Designing an antibody Fv against osmotically-inducible protein Y

The target is osmotically-inducible protein Y from Pseudoxanthomonas helianthi.

Target sequence: MPQKDSEQPLDDSMITTKVKAEMLAAKDVPGTKIEVKTVNGVVSLTGDVRSQAEADRAAEVARKVKGVANVDASGLKVVPDAGEMPKK

Starting Fv, numbered sequentially along each chain: VH: EVQLQQSGAELVKPGASVKLSCKASGYTFLVSIIYWVKQRPGQGPEWIGEIIPIDDHTKFNEKFKSKATLTVDKSSSTAYIQLSSLTSEDSAVYYCSSISVTDDTDWAFYYWGQGTTLTVSS VL: DVVMTQTPKFLLVSAGDRVTITCKASQSVRDLLAWYQQKPGQSPKLLIYYASNRHTGVPDRFTGSGYGTDFTFTISAVQAEDLAVYFCQQLMYLPFTFGGGTKLEIK

Co-folded model of the target and the binder:
């Protein structure tokens, strides 16, 4: 079974949209700096965060979205001087 | 209430490029998915690709990957398709379509623009 | 690409007739199938999603059924305003392919 190709590309696109929207709405998450990809309900987060606490919060936001089977936050890198605050 | 308003008909010469627009209103553009569809007379529609306005991510039908470029302008809630190296095979009606991604409900509704007729002629 | 084979290509019927249109997928698309109506000069309008769910405001005479590869769309008693092209679309695999369409005319 190919694990690279989505077997639910419409659902994956809807999940990506909702996860990204929730991250941009979350005050403690630098949503504009986090890339979101979804394959078969597995959400992969990549990008820079200011702390492990921000990384954990980003993963939690993603996990709460309906249809998410798992979250892979291993692509989040802690850069203590990220510099840019999340928008509203 | 919900509208996808597409730009007007285009008449262009072979080899040119064209950019067609699709302006959304009546719903939250950023939490949607925008599809583009090509329809020639007497043929079934063809799905070109999608763009997710919130992060500009795109997916394409491989047939159109080198032909079409999808973009959005978030501030004006407008999606664009640019078609390059035009030939007579690109003459068609082009539709934008949107799926609203809100709450925990499944998608239950596509919105469709009125279509833009593109004619490529010498 | 998943090929959607839609039959028939053309129907000429009388008002009140029952119409049946089929779409067959080249591989299973589960229930991720939509049916559209496109009246002359208009954009497509969604009628049925997830194979059998009527979209809001769609009259009861329009029904859909099927799962996997074989899908059926039915108009139980055709009315004059049903003159249109009907087509299916699978939403399981990229690219999200359409059937070739069925032109419905009423005498």
């Amino acid at each position: 079974m190919p694990q690279k190709d989505s077997e639910q590309p419409l659902d994956d696109s809807m999940i990506t949209t909702k996860v990204k929207a929730e991250m941009l709405a979350a005050k403690d998450v630098p949503g504009t700096k986090i890339e979101v990809k979804t394959v078969n309900g597995v959400v992969s987060l990549t990008g820079d965060v200011r702390s492990q606490a921000e990384a954990d919060r980003a993963a939690e936001v993603a996990r709460k979205v309906k249809g998410v089977a798992n979250v892979d936050a291993s692509g989040l890198k802690v850069v203590p001087d990220a510099g840019e605050m999340p928008k509203k | 209430e919900v509208q996808l308003q597409q730009s007007g008909a285009e008449l262009v010469k072979p080899g040119a490029s064209v950019k067609l627009s699709c302006k959304a209103s009546g719903y939250t553009f950023l939490v949607s998915i925008i599809y583009w569809v090509k329809q020639r007379p007497g043929q079934g529609p063809e799905w070109i690709g999608e763009i997710i306005p919130i992060d500009d991510h795109t997916k394409f039908n491989e047939k159109f990957k080198s032909k079409a470029t999808l973009t959005v302008d978030k501030s004006s809630s407008t999606a664009y398709i640019q078609l390059s190296s035009l030939t007579s095979e690109d003459s068609a009606v082009y539709y934008c379509s949107s799926i609203s991604v809100t709450d925990d409900t499944d998608w239950a509704f596509y919105y469709w623009g009125q279509g833009t007729t593109l004619t490529v002629s010498s | 690409d998943v090929v959607m084979t839609q039959t028939p290509k053309f129907l000429l019927v009388s008002a009140g007739d029952r119409v049946t249109i089929t779409c067959k997928a080249s591989q299973s698309v589960r229930d991720l199938l939509a049916w559209y109506q496109q009246k002359p000069g208009q954009s497509p309008k969604l009628l049925i999603y997830y194979a059998s769910n009527r979209h809001t405001g769609v009259p009861d005479r329009f029904t859909g059924s099927g799962y996997g590869t074989d899908f059926t769309f039915t108009i139980s008693a055709v009315q004059a305003e049903d003159l249109a092209v009907y087509f299916c679309q699978q939403l399981m695999y990229l690219p999200f392919t359409f059937g070739g369409g069925t032109k419905l005319e009423i005498k």

Every structure and effect described here comes from a computational prediction, and none has been measured.

Q: What happens with H:Val31→Asn, in CDR-H1 of the antibody's heavy chain (H:)?

A: Predicted affinity stays about the same, and the starting design remains the current lead. Valine only grazes the target's Thr17 and Ala21, as does asparagine. With so little contact, trading a nonpolar side chain for a polar one seems to matter little.

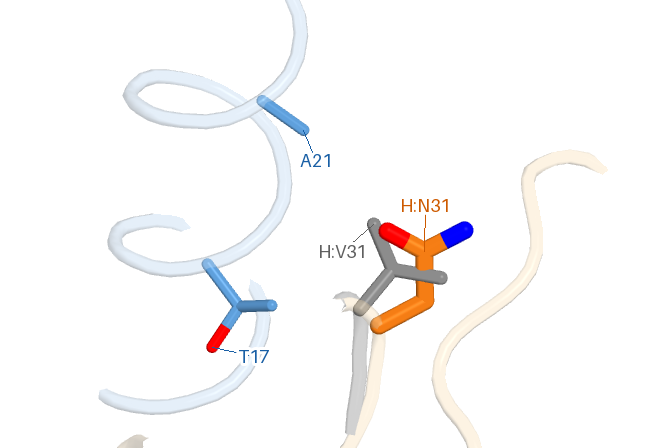
H:Val31→Asn, with the old side chain in gray, the new one in orange, and target Thr17 and Ala21 in blue. Only one of the repeated predictions is pictured each time, with dashes for its possible hydrogen bonds; the text follows the consensus of the predictions, so the two can differ.

Q: What does H:Asp103→Glu do in CDR-H3?

A: It leaves predicted affinity essentially unchanged and is not kept. Aspartate has no lasting contact with the target, and the longer glutamate just reaches target Lys18. Opposite charges lie near each other, but no salt bridge appears.

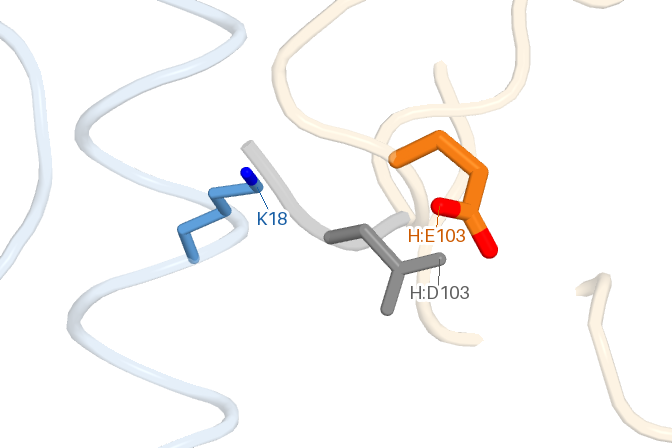
H:Asp103→Glu, shown with target Lys18.

Q: How about H:Val101→Ala/H:Asp103→Tyr/L:Leu94→Ile, which changes both CDR-H3 and CDR-L3 of the light chain (L:)?

A: Predicted affinity holds level, so the current lead stands. H:Val101 rests against Met14 and Thr17 on the target's helix, and alanine keeps those contacts while adding Lys18. H:Tyr103 only brushes target Lys18 and Glu22, and isoleucine at L:94 meets target Pro9 as leucine does. The packing appears preserved, though small opposing effects could be cancelling.

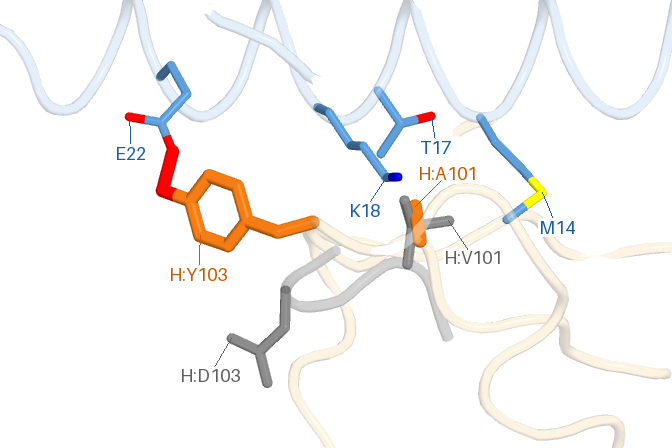
H:Val101→Ala/H:Asp103→Tyr, with target Met14, Thr17, Lys18 and Glu22.

Q: L:Phe96→Tyr adds a hydroxyl to a ring in CDR-L3. What follows?

A: Predicted affinity increases, and this variant becomes the current lead. Phenylalanine lies against target Pro9 and Leu10. Tyrosine keeps the Pro9 contact and forms a hydrogen bond to the Leu10 backbone. At the start of a helix, some backbone groups lack partners within the helix, which may be why a hydroxyl suits this spot. A backbone hydrogen bond also appears between H:Thr102 and target Lys18.

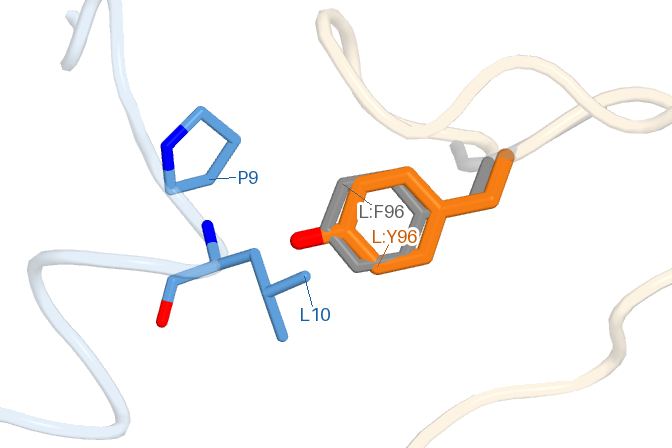
L:Phe96→Tyr beside target Pro9 and Leu10.

Q: What should we expect from H:Val31→Leu/H:Thr105→Ser/L:Met92→Gly, spread over CDR-H1, CDR-H3 and CDR-L3?

A: Predicted affinity increases, and all three edits are carried forward. H:Leu31 is as marginal as valine, and H:Ser105 gives up threonine's faint contacts with target Met14, Lys18 and Lys66. L:Met92 skims target Glu7 and Pro9, whereas glycine lies lightly along Ser6 through Pro9. L:Arg30 and L:Tyr93 now settle against target Glu7, although H:Trp107 leaves Met14. Removing the methionine side chain may let the target's loop approach, but no edit can be credited alone.

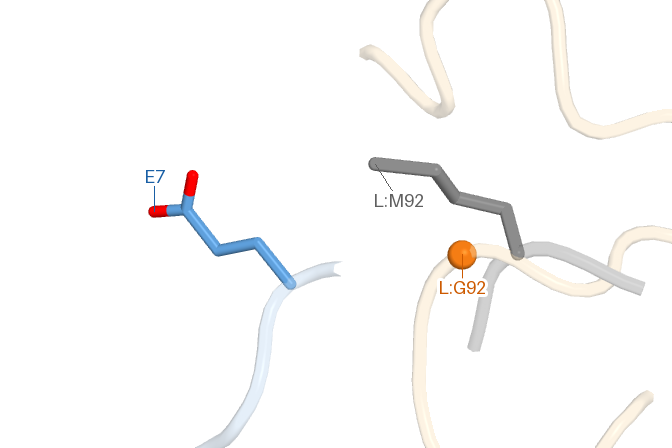
L:Met92→Gly, shown with target Glu7.

Q: Does exchanging one positive side chain for another in CDR-L1, L:Arg30→Lys, make a difference?

A: Predicted affinity hardly moves, and arginine stays. Arginine forms a salt bridge with target Glu7, lies against it and hydrogen bonds to its backbone. Lysine retains only the salt bridge, which suggests that the other interactions add little.

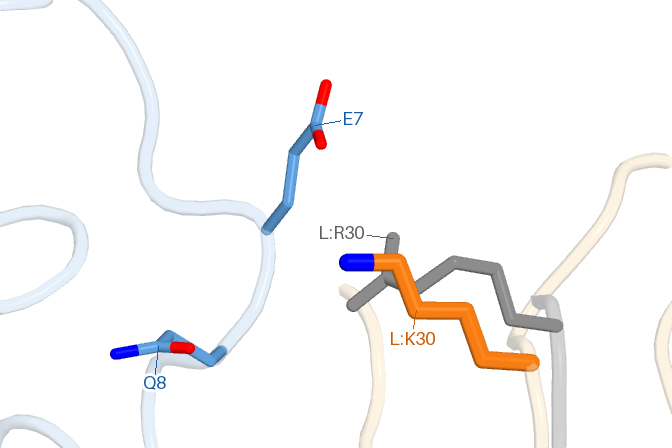
L:Arg30→Lys near target Glu7 and Gln8.

Q: What is the effect of H:Ile99→Pro, near the start of CDR-H3?

A: Predicted affinity decreases, so the edit is dropped. Isoleucine covers target Leu10 and Met14, while proline reaches only Met14. H:Val101 also loses its packing with target Met14 and Thr17, and H:Ile54 with Thr17. Proline restricts the backbone and may reshape the loop, which would explain losses beyond its own position.

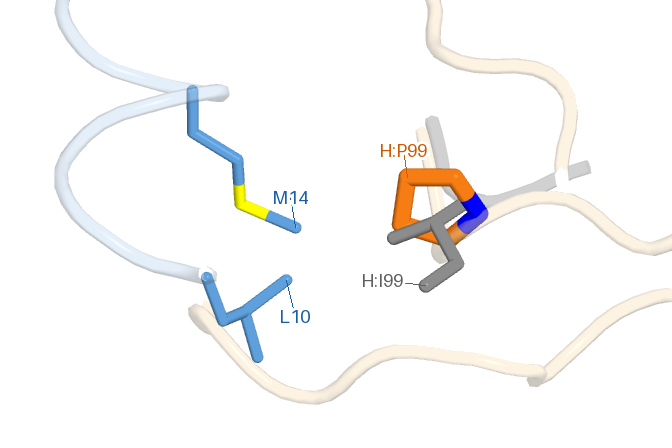
H:Ile99→Pro with target Leu10 and Met14.

Q: In CDR-H2, how does H:Glu50→Phe fare?

A: Predicted affinity decreases sharply, and the current lead is retained. Glutamate hydrogen bonds to target Ser13. The variant cannot be placed reliably on the target, so its contacts are unknown. Phenylalanine cannot supply that bond, and its ring may also crowd the site.

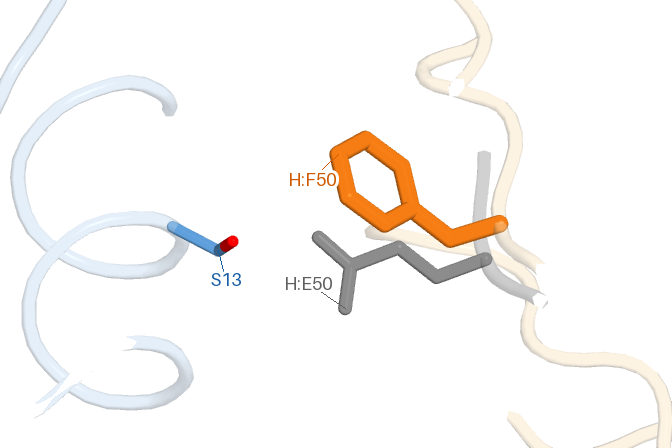
H:Glu50→Phe overlaid on the current lead's pose, with target Ser13.

Q: And H:Glu50→Gln/H:Lys59→Leu, which removes opposite charges from CDR-H2?

A: The pair decreases predicted affinity and is set aside. Both original residues hydrogen bond to target Ser13. Glutamine still does, but leucine merely grazes it. New packing by H:Trp107, L:Leu32 and L:Leu91, against target Met14, Gln8 and Leu10 respectively, does not compensate. The missing lysine bond is a plausible cause, though losing glutamate's charge could also matter.

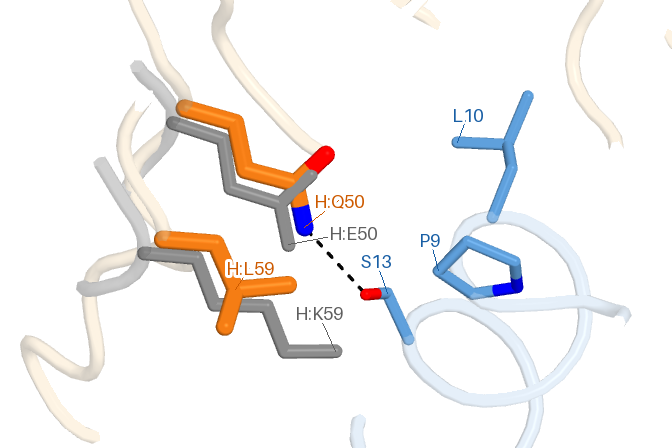
H:Glu50→Gln/H:Lys59→Leu, with target Pro9, Leu10 and Ser13.

Q: What comes of H:Leu30→Gly/H:Ile33→Phe/H:Glu50→Lys, across CDR-H1 and CDR-H2?

A: There is a large decrease in predicted affinity, and none of the edits is kept. In the current lead, H:Leu30 brushes target Thr17, H:Ile33 sits against Ser13 and Met14, and H:Glu50 bonds to Ser13. The variant has no dependable pose to compare. Added bulk and a reversed charge around target Ser13 could both hurt, as could a more flexible backbone, but their effects cannot be separated.

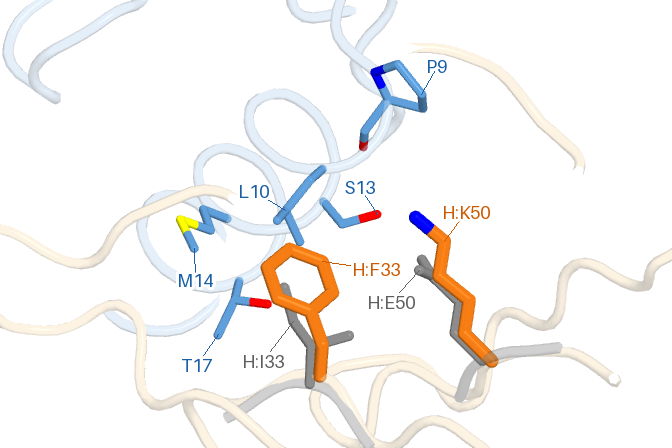
H:Ile33→Phe/H:Glu50→Lys overlaid on the current lead's pose, with target Pro9, Leu10, Ser13, Met14 and Thr17.

Q: Back in CDR-L3, what does L:Leu94→Glu do?

A: It decreases predicted affinity, so leucine remains. Either side chain lies against target Pro9, but a charged group is probably a poorer neighbour for that nonpolar ring than leucine or isoleucine. The variant also loses the hydrogen bond from H:Lys59 to target Ser13 and the packing of L:Tyr93 against Glu7.

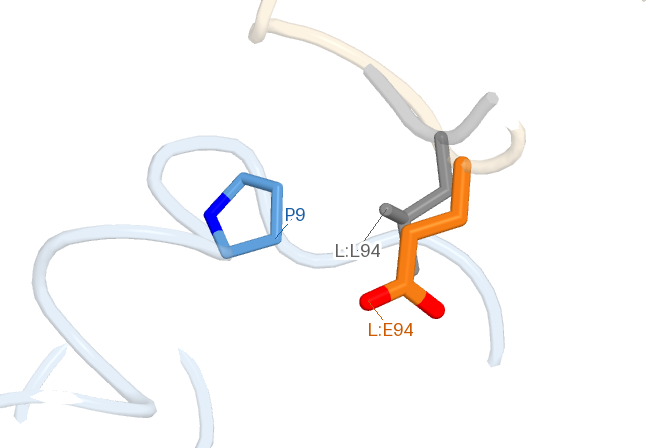
L:Leu94→Glu beside target Pro9.

Q: How does the design respond to L:Tyr96→Ser, which swaps one hydroxyl side chain for another?

A: Predicted affinity decreases, and tyrosine is retained. Serine makes no stable target contact, giving up both the Pro9 packing and the bond to the Leu10 backbone. L:Leu91 gains contact with target Leu10, but H:Trp107 loses it, and H:Val101 leaves Thr17. The hydroxyl apparently needs the ring to carry it within reach.

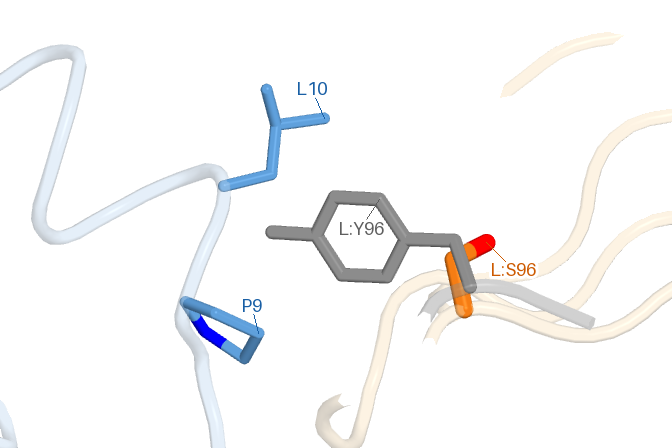
L:Tyr96→Ser with target Pro9 and Leu10.

Q: What about a longer hydrogen bond donor there, L:Tyr96→Arg?

A: Predicted affinity decreases steeply, leaving the current lead in place. The modelled complex is too uncertain to show contacts. Arginine has length, but it is flexible and charged, and it probably fits poorly where tyrosine meets the target's nonpolar Pro9 and Leu10.

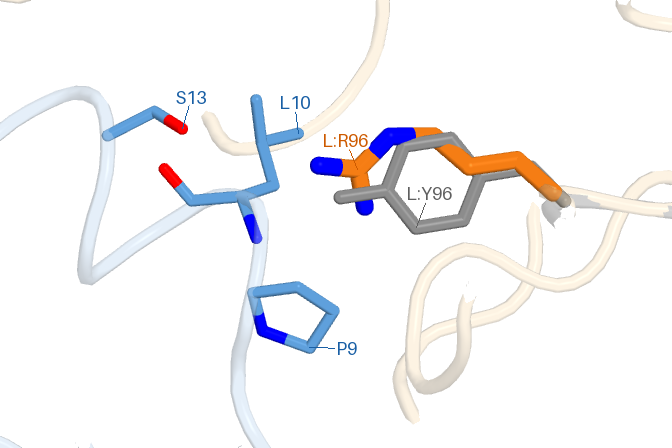
L:Tyr96→Arg overlaid on the current lead's pose, with target Pro9, Leu10 and Ser13.

Q: Where does H:Glu50→Ser/H:Ile99→Pro/L:Tyr96→Trp take the design?

A: Predicted affinity decreases greatly, and the variant is discarded. No trustworthy pose emerges. The edits replace a hydrogen bond partner of target Ser13, a side chain covering Leu10 and Met14, and the hydroxyl that reaches the Leu10 backbone. Proline alone is already unfavourable. The larger loss suggests further harm from the other edits, without showing how it is shared.

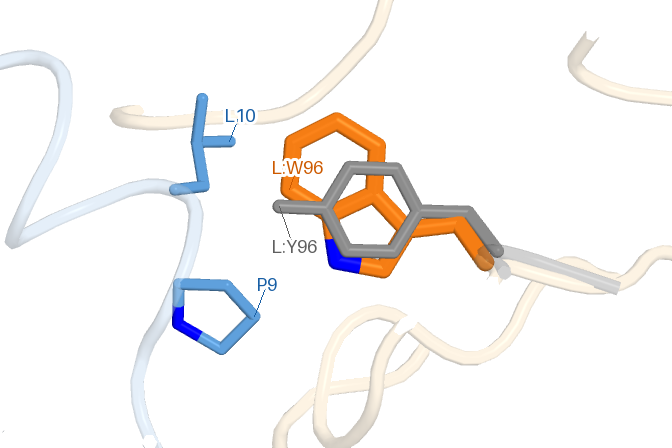
L:Tyr96→Trp overlaid on the current lead's pose, with target Pro9 and Leu10.

Q: In CDR-L1, what happens with L:Leu32→Tyr?

A: Predicted affinity increases, making this the current lead. Leucine only skims target Glu7. Tyrosine lies against Leu10 and Asp11 on the target's helix and hydrogen bonds to Asp11. L:Leu91 also gains packing with target Leu10, while H:Ile99 loses it and L:Arg30 no longer rests against Glu7. As at L:96, the likely benefit is a ring that covers surface while bringing a hydroxyl to a polar partner.

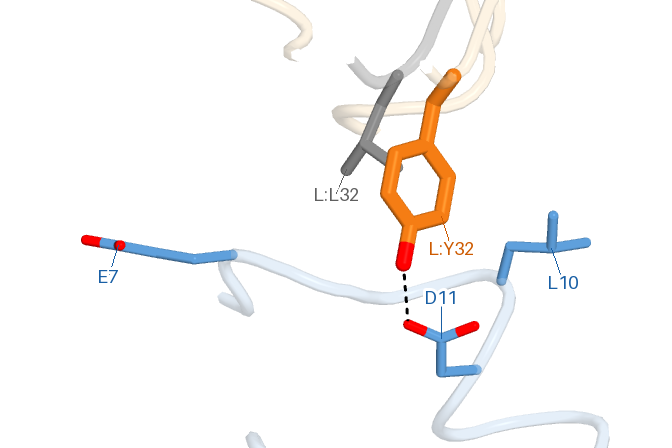
L:Leu32→Tyr with target Glu7, Leu10 and Asp11.

Q: What results from H:Ile99→Leu/L:Tyr93→Ala, in CDR-H3 and CDR-L3?

A: The pair increases predicted affinity, and both edits join the current lead. Leucine meets target Met14 just as isoleucine does. Alanine gives up tyrosine's packing against target Glu7 and has only a glancing contact with Pro9. These contacts do not explain the gain, and neither edit is tested alone.

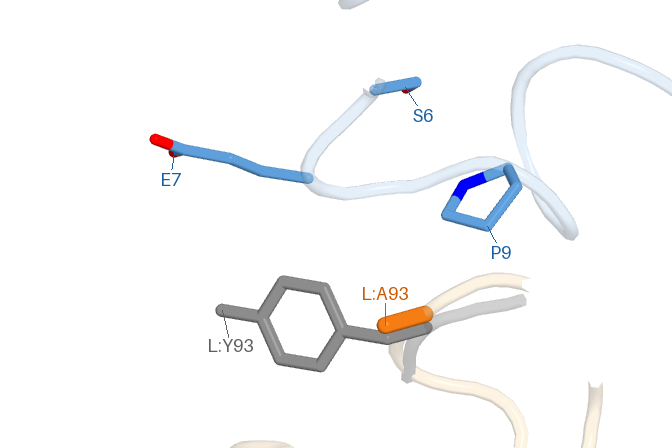
L:Tyr93→Ala near target Ser6, Glu7 and Pro9.

Q: How does H:Ile34→Met/L:Ala93→His, in CDR-H1 and CDR-L3, compare?

A: Predicted affinity is much the same, and neither edit is adopted. Neither residue at H:34 has a consistent target contact. Histidine brushes target Glu7 as well as the Pro9 that alanine grazes, apparently too lightly to matter.

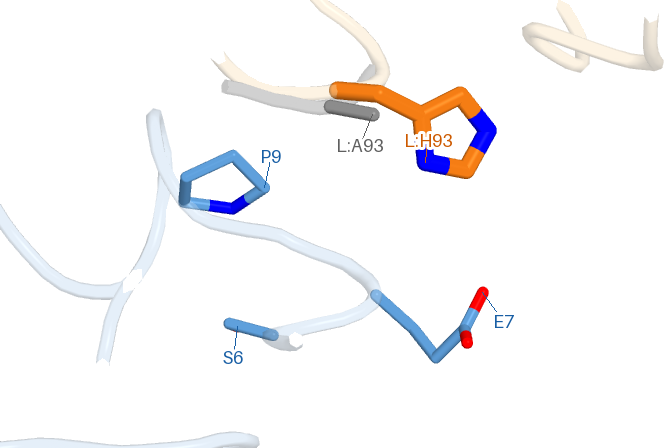
L:Ala93→His near target Ser6, Glu7 and Pro9.

Q: What does L:Leu94→Ile do on its own in CDR-L3?

A: Predicted affinity shows no real change, so the current lead keeps leucine. Both isomers present a nonpolar surface to target Pro9. L:Arg30 loses its hydrogen bond to the target's Glu7 backbone at no evident cost, in line with the earlier lysine variant.

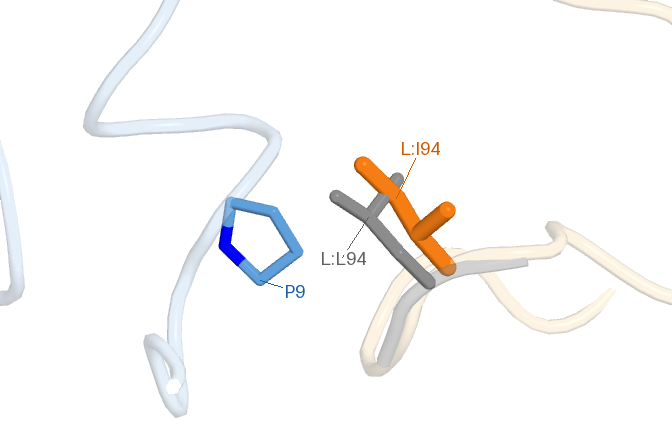
L:Leu94→Ile beside target Pro9.

The best design overall is the current lead, whose predicted affinity is far above that of the start and whose interface is modelled with confidence. It carries H:Val31→Leu/H:Ile99→Leu/H:Thr105→Ser/L:Leu32→Tyr/L:Met92→Gly/L:Tyr93→Ala/L:Phe96→Tyr.

Final Fv: VH: EVQLQQSGAELVKPGASVKLSCKASGYTFLLSIIYWVKQRPGQGPEWIGEIIPIDDHTKFNEKFKSKATLTVDKSSSTAYIQLSSLTSEDSAVYYCSSLSVTDDSDWAFYYWGQGTTLTVSS VL: DVVMTQTPKFLLVSAGDRVTITCKASQSVRDYLAWYQQKPGQSPKLLIYYASNRHTGVPDRFTGSGYGTDFTFTISAVQAEDLAVYFCQQLGALPYTFGGGTKLEIK

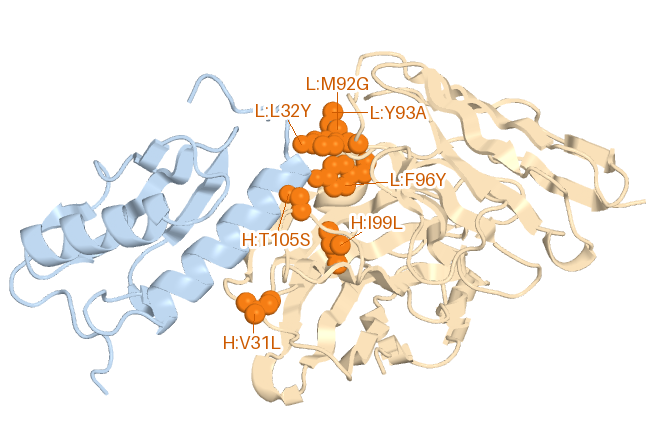
The final complex, with the target in pale blue, the binder in pale orange, and side chains that differ from the start as orange spheres.

The predictions favor a binder that lays nonpolar side chains along the target's helix from Pro9 to Leu24 and supplies partners for its polar groups. The clearest gains come from tyrosines at L:96 and L:32, which combine packing with hydrogen bonds to the target's Leu10 backbone and Asp11, respectively. Around target Ser13, the predictions favor keeping H:Glu50 and H:Lys59, since every variant that replaces either has lower predicted affinity, although the lysine is never changed alone.

For packing, leucine or isoleucine at L:94 suits target Pro9, and the same residues at H:99 suit Met14. In the final model, H:Trp107, L:Tyr50 and L:Leu91 surround target Leu10, while H:Ile33, H:Ile52, H:Ile54 and H:Val101 cover the helix farther along. Arginine or lysine serves at L:30 near target Glu7. Small residues at L:92 and L:93 accompany gains, but only alongside other edits, and histidine does about as well at L:93.

The predictions argue against proline at H:99, a negative charge at L:94, serine or arginine at L:96, and above all at H:50 a bulky nonpolar ring in place of the hydrogen bond partner for target Ser13.